# Nanobody mutations at the surface of a cyanobacterial hydrolase

A surface made of strands and loops poses a mixed chemical problem: its exposed backbone groups and small polar side chains need hydrogen-bond partners once water is displaced, while its nonpolar patches need close packing. The target here, a Zn-dependent hydrolase (glyoxylase) from Cyanobacteriota, or possibly one domain of it, presented such a surface to a nanobody. Every structure below was predicted, and every binding outcome was inferred from those predictions without measurement.

Target sequence: MKSTLSTSQSLARLSKPPRLILSEIGASAAPHHPAIYAFPPNRDTLGGTAYFIVESSASGSVNILVDCPAWNETCQAFLQQHGGVQWLFLTHRNSIGQAQTVQQIFDCNIVMQEQEAYLLPGSKVTTFHHTLTLTPQTRAIWTPGHSPGSSCLYHSGFGGVLFTGRHLLPTPQGVLSPIRIPKTFHWQRQLNSVQKLIDEFSPDTLNIICPGANLGFLRGQLALEQGYDRIKNALATQTAGEK

Starting nanobody: EVQLVESGGGLVQAGGSLRLFCAASGFTFSDSDIAWLRQAPGKRREWVADIATNGNTARADSVKDRFTISRDNAKNTVSLQMNSLKPEDTAIYFCARWNAPRPGTVVDHGDNEVYWGQGTQVTVSS

Predicted starting complex, target first:
């Protein structure tokens, strides 16, 4: 009675749905109820993780897509079912992916730090220097270092959630850290940007970290709790590791 | 040029009520969504409620059955009625204006800027 499971399994692996990571109503959420979802790794963004914030205002949905997910029919259907995309926030240049296609489909407002927006010449982009408020609950924060316009997004729900892009990432040991790579724009500025986040937040205002890559090191977790303590420890580890 | 001025704050006992007002000038009030936000000592500013141009409202879950937002386009004002106040509601309350994006609208730097008033202090004693 079993005949073609191996072929069906290969095709099914092409389109994994996003996973719910935070919801006010527990493990199951209605499409328009406040929630945060994480997408599977996106090859077009160097294995990056995109997030989707489901949020409503008096004017309707104000959903925010954080970085571009792998673009396929499953992703598009999911976003349409949850009220579409009103904001596409790009944390840095390597997270652009299919951003132009996303804007064409959803007519969303793309947000990117002003030093990197030139990389999207065919799109309409809202830019910012230091900070920009997207909704009453979300704002962008410029954290240069990984790239000139590398930025984080802060959402005040769920006790405070910070989307760090590649500014702060899990290490293989599962700890949050700034990571220096050959293409790092300016390492000392990246460290200064970690200090800036420490100065801007507190344990009462920053609960969750949503990194923009390396989630595989979290052993099935899609986010990090105790977010404020983790950014403090991330910087302390760097100073302790100096020669 | 754009101005938002909050008033109506003060000291009140827990369980009491206050009404806040936001007077707006320097922009087309009837075309703007208006929000109330608050900032408690040592905390970040958080969204409380907003009201759209068509009169629709939304409120944070923490205030959903206690606070009511309304607007008067003839007077360019928004009000926030706060009932059953708790010590946790102690904060500086700000009104804010921004333009929500519309499908097909070209958004440029500054078109979605959020403007804040100076705030009005609400203190709820136990």
């Amino acid at each position: 009675m079993k005949s073609t499971l191996s072929t069906s399994q290969s095709l099914a692996r092409l389109s994994k749905p996003p996973r719910l990571i935070l919801s006010e109503i527990g493990a199951s959420a209605a499409p328009h109820h406040p929630a945060i979802y994480a997408f599977p790794p996106n090859r077009d963004t160097l294995g990056g993780t995109a997030y989707f914030i489901v949020e409503s205002s008096a004017s309707g949905s104000v959903n925010i897509l954080v970085d571009c997910p792998a673009w396929n029919e499953t992703c598009q259907a999911f976003l349409q079912q949850h009220g579409g995309v009103q904001w596409l926030f790009l944390t840095h240049r390597n997270s652009i992916g299919q951003a132009q296609t996303v804007q064409q489909i959803f007519d969303c407002n793309i947000v990117m730090q002003e030093q990197e927006a030139y990389l999207l010449p065919g799109s309409k982009v809202t830019t910012f220097h230091h900070t920009l408020t997207l909704t009453p609950q979300t704002r962008a924060i410029w954290t240069p270092g990984h790239s000139p316009g590398s930025s984080c997004l802060y959402h005040s729900g769920f006790g405070g959630v910070l989307f760090t892009g590649r500014h702060l990432l899990p290490t293989p040991q599962g700890v949050l850290s700034p990571i220096r790579i050959p293409k790092t724009f300016h390492w000392q500025r990246q460290l200064n940007s970690v200090q800036k986040l420490i100065d801007e937040f507190s344990p009462d205002t920053l609960n969750i970290i949503c990194p923009g890559a390396n989630l595989g090191f979290l052993r099935g977790q899609l986010a990090l709790e105790q977010g404020y303590d983790r950014i403090k420890n991330a910087l302390a580890t760097q100073t302790a590791g100096e020669k | 040029e754009v101005q938002l001025v909050e008033s109506g704050g003060g000291l009140v006992q827990a369980g009491g009520s206050l009404r806040l007002f936001c007077a707006a000038s320097g922009f087309t009030f009837s075309d703007s969504d208006i929000a109330w936000l608050r900032q408690a000592p040592g905390k970040r500013r958080e969204w409380v409620a907003d009201i759209a141009t068509n009169g629709n409202t939304a409120r944070a879950d923490s205030v959903k059955d206690r606070f009511t937002i309304s607007r008067d386009n003839a007077k360019n004002t928004v009000s926030l009625q706060m009932n059953s106040l708790k010590p946790e509601d102690t904060a500086i309350y700000f009104c804010a204006r921004w333009n929500a994006p519309r499908p097909g609208t070209v958004v440029d730097h500054g078109d979605n800027e959020v403007y804040w008033g100076q705030g009005t202090q609400v203190t709820v004693s136990s």

Residues are numbered sequentially along each chain, with no antibody numbering scheme. In the starting model, the binder's first two recognition loops, CDR1 and CDR2, met the target's Ser57–Ser59 loop. Binder Leu37, Trp47 and Trp98 gathered around target Pro136, and the long third loop, CDR3, also reached target Trp87, Thr126 and Thr133. Each mutant was made from the best design so far and compared with it.

1. With alanine 52 to isoleucine and threonine 57 to valine, the nanobody was expected to be about as strong a binder as before. Binder Ala52 had rested against target Ala58, which binder Thr57 only grazed. The mutant could not be placed reliably on the target, so contacts did not explain the tolerance. Neither mutation was kept.

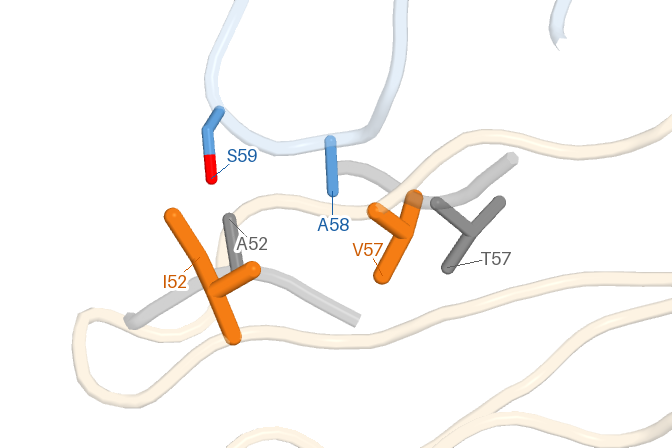
Alanine 52 to isoleucine and threonine 57 to valine, with old side chains in gray, new ones in orange, and target Ala58 and Ser59 in blue. Each close-up shows one of several predicted models, with close polar atoms joined by dashes; the text follows the consensus of the predictions, so the two can differ.

2. Changing aspartate 33 to leucine and asparagine 56 to isoleucine was expected to give a weaker binder. Binder Asp33 had hydrogen-bonded to target Ser59, while binder Asn56 lay at the fringe of target Ala58. The new contacts were uncertain, but a leucine side chain cannot hydrogen-bond, which may account for part of the loss.

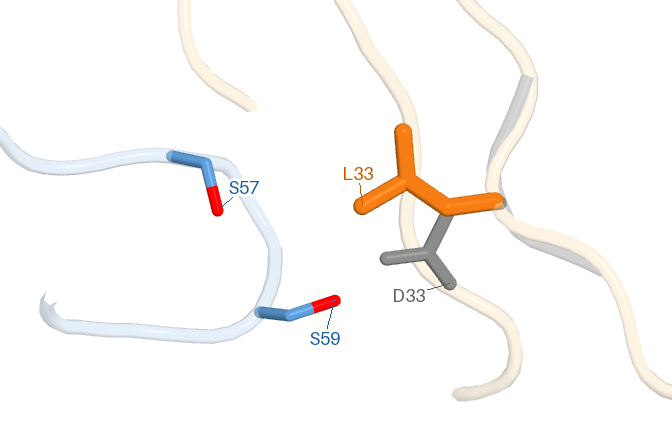
Aspartate 33 to leucine, overlaid on the earlier pose beside target Ser57 and Ser59.

3. The mutant carrying aspartate 50 to isoleucine and histidine 109 to glycine was expected to be a weaker binder. Binder Asp50 had fitted against target Ser57 and Ala58 and hydrogen-bonded to the latter's backbone, whereas binder His109 had no consistent partner. No dependable pose emerged. Losing the bond was a plausible cause, though glycine might also have loosened CDR3.

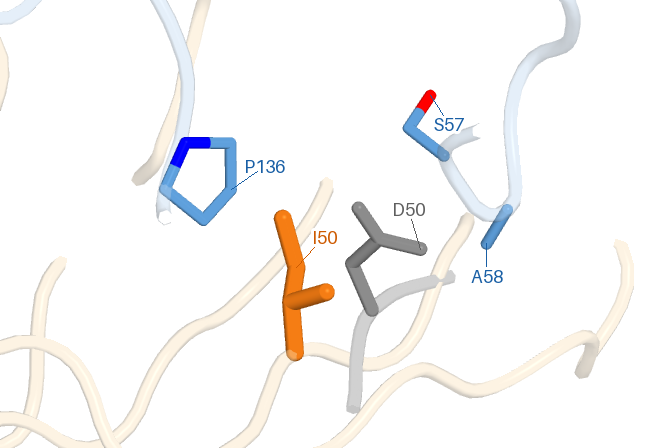
Aspartate 50 to isoleucine, with target Ser57, Ala58 and Pro136.

4. Aspartate 33 to phenylalanine, together with proline 101 to leucine, was expected to weaken binding. The original residues had bonded to target Ser59 and leaned on target Trp87, respectively, and their replacements could not be located with confidence. Both new side chains were larger and hydrophobic, but they supplied neither aspartate's hydrogen bond nor proline's backbone restraint.

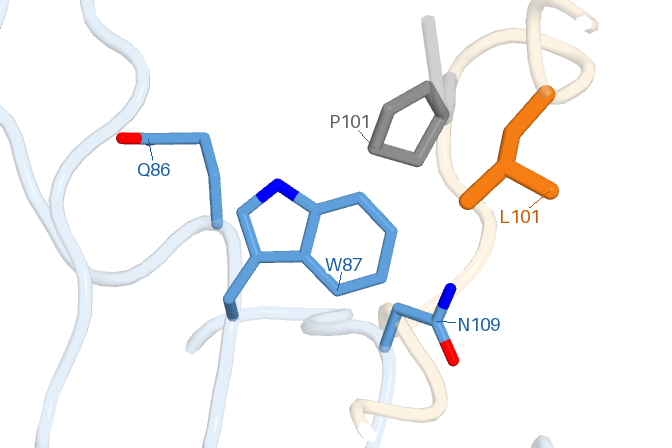
Proline 101 to leucine, overlaid on the earlier pose near target Gln86, Trp87 and Asn109.

5. For aspartate 50 to asparagine with proline 103 to histidine, the expectation was a weaker binder. Binder Pro103 had only brushed target Asp107, and asparagine could in principle have preserved binder Asp50's bond to the target backbone. Aspartate's charge or proline's rigidity may have mattered, but the uncertain model could not distinguish them.

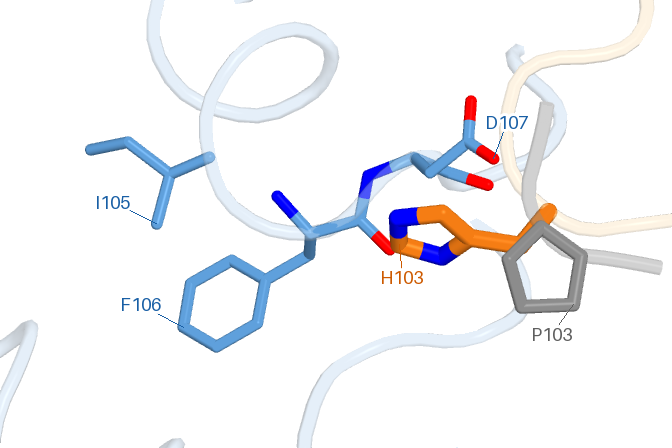
Proline 103 to histidine, set on the earlier pose with target Ile105, Phe106 and Asp107.

6. Mutating alanine 52 to glutamate and glycine 104 to valine gave what was expected to be a weaker binder. Binder Ala52 had touched target Ala58, and binder Gly104 had made no lasting contact. With the new arrangement unresolved, a charge crowded against the target loop and a loss of glycine's backbone freedom both remained possible causes.

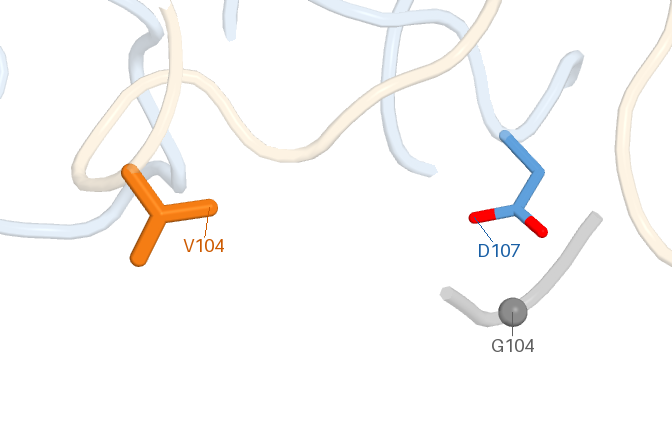
Glycine 104 to valine, superimposed on the earlier pose beside target Asp107.

7. After asparagine 56 to tyrosine and proline 103 to histidine, the nanobody was expected to bind more weakly. The old side chains had made only glancing contact with target Ala58 and Asp107, respectively, and the new rings had no trustworthy placement. The contacts did not explain this result.

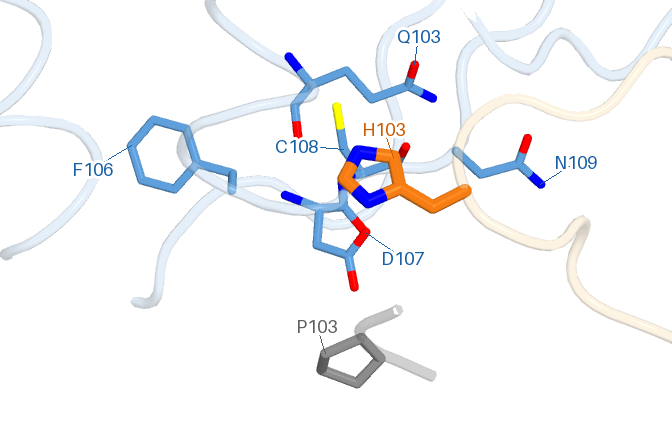
Proline 103 to histidine, overlaid on the earlier pose near target Gln103, Phe106, Asp107, Cys108 and Asn109.

8. Proline 101 to glutamate and valine 106 to glutamate were expected to make a weaker binder. Binder Pro101 had lain against target Trp87, while binder Val106 had no regular partner. The mutant's pose was uncertain, but a carboxylate is costly to strip of water and was probably a poor substitute for proline beside an aromatic ring.

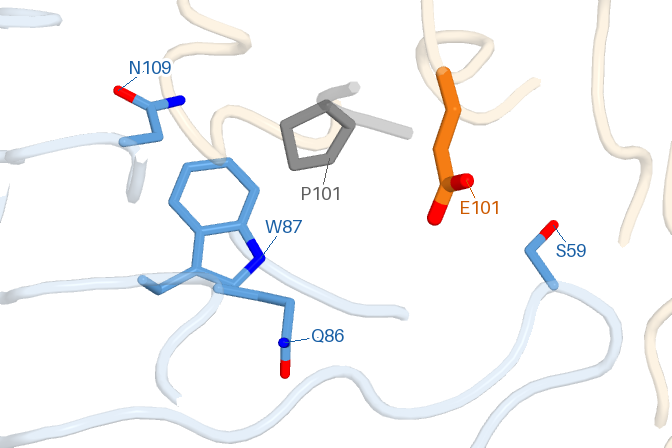
Proline 101 to glutamate, set on the earlier pose with target Ser59, Gln86, Trp87 and Asn109.

9. Combining aspartate 50 to leucine with glycine 104 to proline was expected to yield a weaker binder. No reliable new contacts could be assigned, but leucine could not reproduce the side-chain bond to the backbone of target Ala58, and proline would have restricted CDR3. The starting nanobody remained the best design so far.

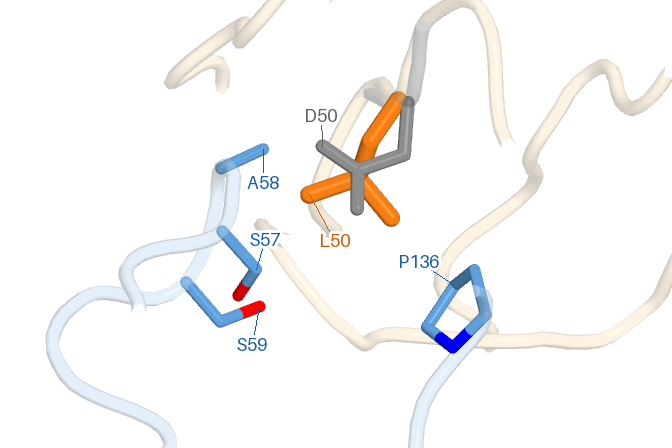
Aspartate 50 to leucine, overlaid on the earlier pose with target Ser57, Ala58, Ser59 and Pro136.

10. With alanine 58 to arginine and histidine 109 to serine, the nanobody was expected to be a stronger binder. Binder Arg58 kept alanine's contacts with target Ser57 and Ala58 and extended to target Ser56, hydrogen-bonding to its backbone. Arginine's reach and donor groups suit the exposed carbonyls of a loop. Binder Ser109 only skimmed target Leu132, where histidine had held no steady contact. Elsewhere in CDR3, Pro101 gained packing against target Asn109, and the backbones of binder Gly104 and Thr105 bonded to target Asp107 and Asn109, respectively. Either mutation could have contributed, and both were carried forward.

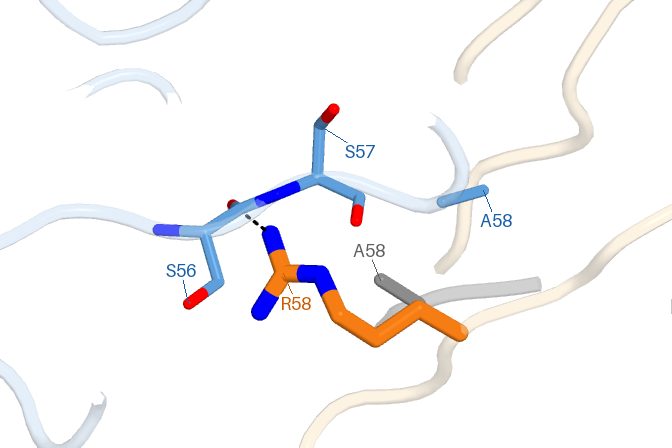
Alanine 58 to arginine in the binder, with target Ser56, Ser57 and Ala58.

11. The mutant bearing proline 103 to asparagine and glycine 104 to isoleucine was expected to be a far weaker binder. In the best design so far, binder Pro103 sat against target Asp107, and the backbone of binder Gly104 bonded to target Asp107 and Lys124. The mutant had no convincing pose. Backbone bonds depend on loop shape, so replacing this proline–glycine pair may have distorted the turn that presented them.

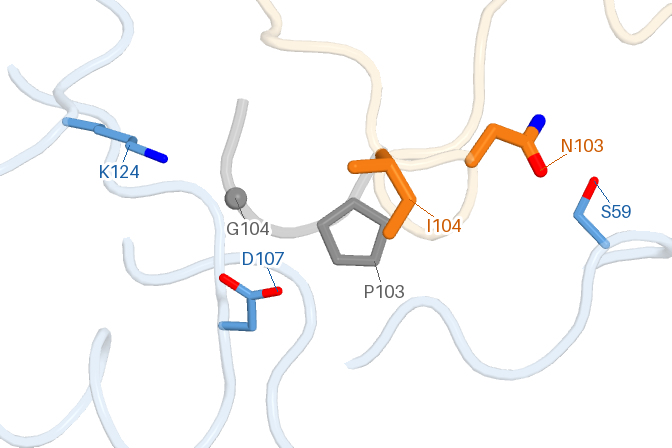
Proline 103 to asparagine and glycine 104 to isoleucine, laid over the earlier pose with target Ser59, Asp107 and Lys124.

12. Asparagine 56 to valine, paired with proline 101 to valine, was expected to produce a much weaker binder. Binder Asn56 had scarcely met target Ala58, but binder Pro101 had contacted target Trp87 and Asn109. Neither valine could be placed securely. Leucine, glutamate and valine at binder position 101 had all accompanied predicted losses, suggesting a need for proline's ring, although none was tested alone.

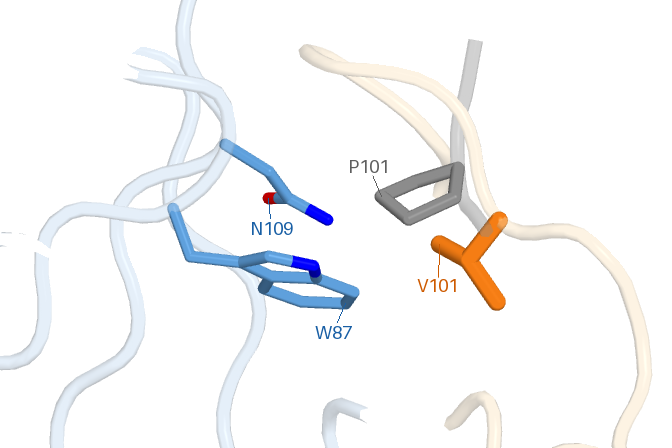
Proline 101 to valine, with target Trp87 and Asn109.

13. Changing valine 106 to tryptophan and glutamate 113 to asparagine was expected to give a far stronger binder. Binder Val106 had by now come to rest on target Lys124 and Val125; tryptophan instead spanned target Asn109 and Lys124, offering a broad ring of the kind that suits lysine's long chain. Binder Glu113 had lacked a stable partner, whereas asparagine met target Leu132 and bonded to the backbone of target Thr133. Binder Arg58 and Ser109 gained bonds to the backbones of target Ser57 and Thr127, respectively, and binder Leu37 regained contact with target Pro136. These gains apparently outweighed the loss of binder Pro103's packing and of the backbone bonds that mutant 10 had added to target Asp107 and Asn109. Both mutations were kept, their separate shares unknown.

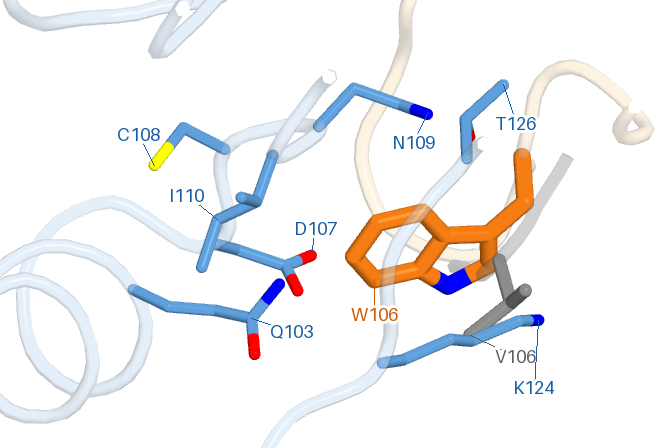
Valine 106 to tryptophan, with the old binder laid onto the new pose among target residues including Asp107, Asn109, Lys124 and Thr126.

14. After valine 107 to phenylalanine and aspartate 111 to valine, the nanobody was expected to be a much stronger binder. Binder Phe107 retained valine's packing against target Trp87 and Asn109 and its backbone bond to target Thr126. Binder Val111 gave up aspartate's packing and hydrogen bonds at target His129 and His130, and only grazed target Leu132. Nearby, binder Asn112 gained bonds to target Thr133 as binder Asn113 lost the contacts just described, and binder Asn56 settled against target Ala58. Fuller aromatic packing, removal of a charge or a reseated loop could each have helped. This mutant became the best design so far.

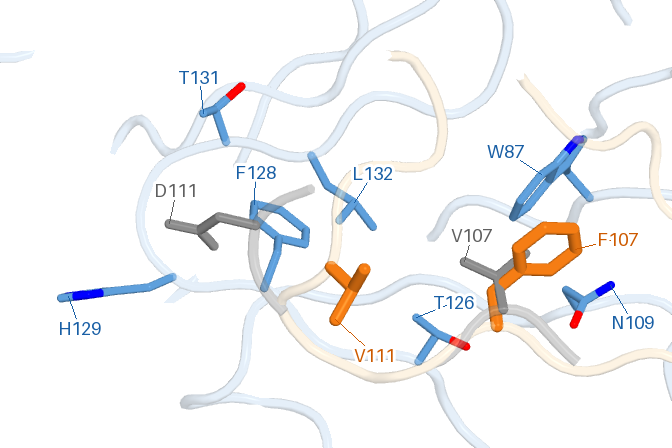
Valine 107 to phenylalanine and aspartate 111 to valine, with target residues including Trp87, Asn109, Thr126, His129 and Leu132.

15. Tryptophan 98 to phenylalanine and threonine 105 to glutamine were expected to make a weaker binder. Binder Trp98 had bridged target Ser57, Val62, Thr135 and Pro136, but the smaller ring no longer reached Val62 or Thr135. Binder Gln105 made a backbone bond to target Asn109, which threonine had hardly touched. The lost packing probably outweighed that bond, and neither mutation was kept.

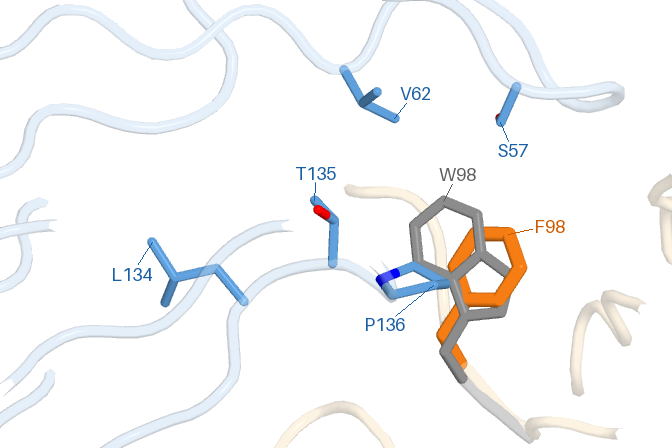
Tryptophan 98 to phenylalanine, with target Ser57, Val62, Leu134, Thr135 and Pro136.

The best design overall was mutant 14, which had a confidently predicted interface and was expected to be a far stronger binder than the starting nanobody. It differed from the start by Arg58, Trp106, Phe107, Ser109, Val111 and Asn113.

Final nanobody: EVQLVESGGGLVQAGGSLRLFCAASGFTFSDSDIAWLRQAPGKRREWVADIATNGNTRRADSVKDRFTISRDNAKNTVSLQMNSLKPEDTAIYFCARWNAPRPGTWFDSGVNNVYWGQGTQVTVSS

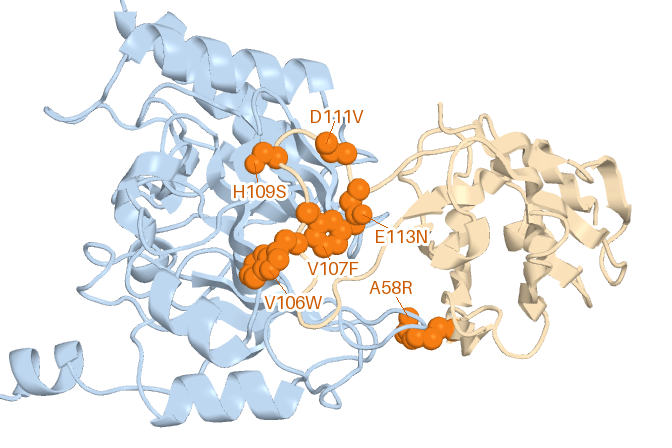
The whole final complex, with the target in pale blue, the binder in pale orange and side chains that differ from the start as orange spheres.

At the target's Ser56–Ser59 loop, the predictions favored polar partners: aspartates at binder positions 33 and 50, and an arginine at 58 long enough to reach the target backbone. In CDR3 they favored large aromatics, with binder Trp98 spanning target Val62 and Pro136, binder Trp106 beside target Lys124, and binder Phe107 against target Trp87. Small polar side chains at binder positions 109, 112 and 113 supplied hydrogen bonds along the target strands at Thr127, Thr133 and Leu134, while the binder's framework residues Leu37, Trp47 and Trp116 covered the target's Pro136–Gln137 patch.

Because mutations came in pairs, each single-position preference remained an inference. On that footing, the predictions favored keeping binder Pro101, Pro103 and Gly104 to shape CDR3, and argued against replacing either aspartate at the target loop, putting a hydrophobic or aromatic residue at binder position 56, or shrinking the ring at binder position 98.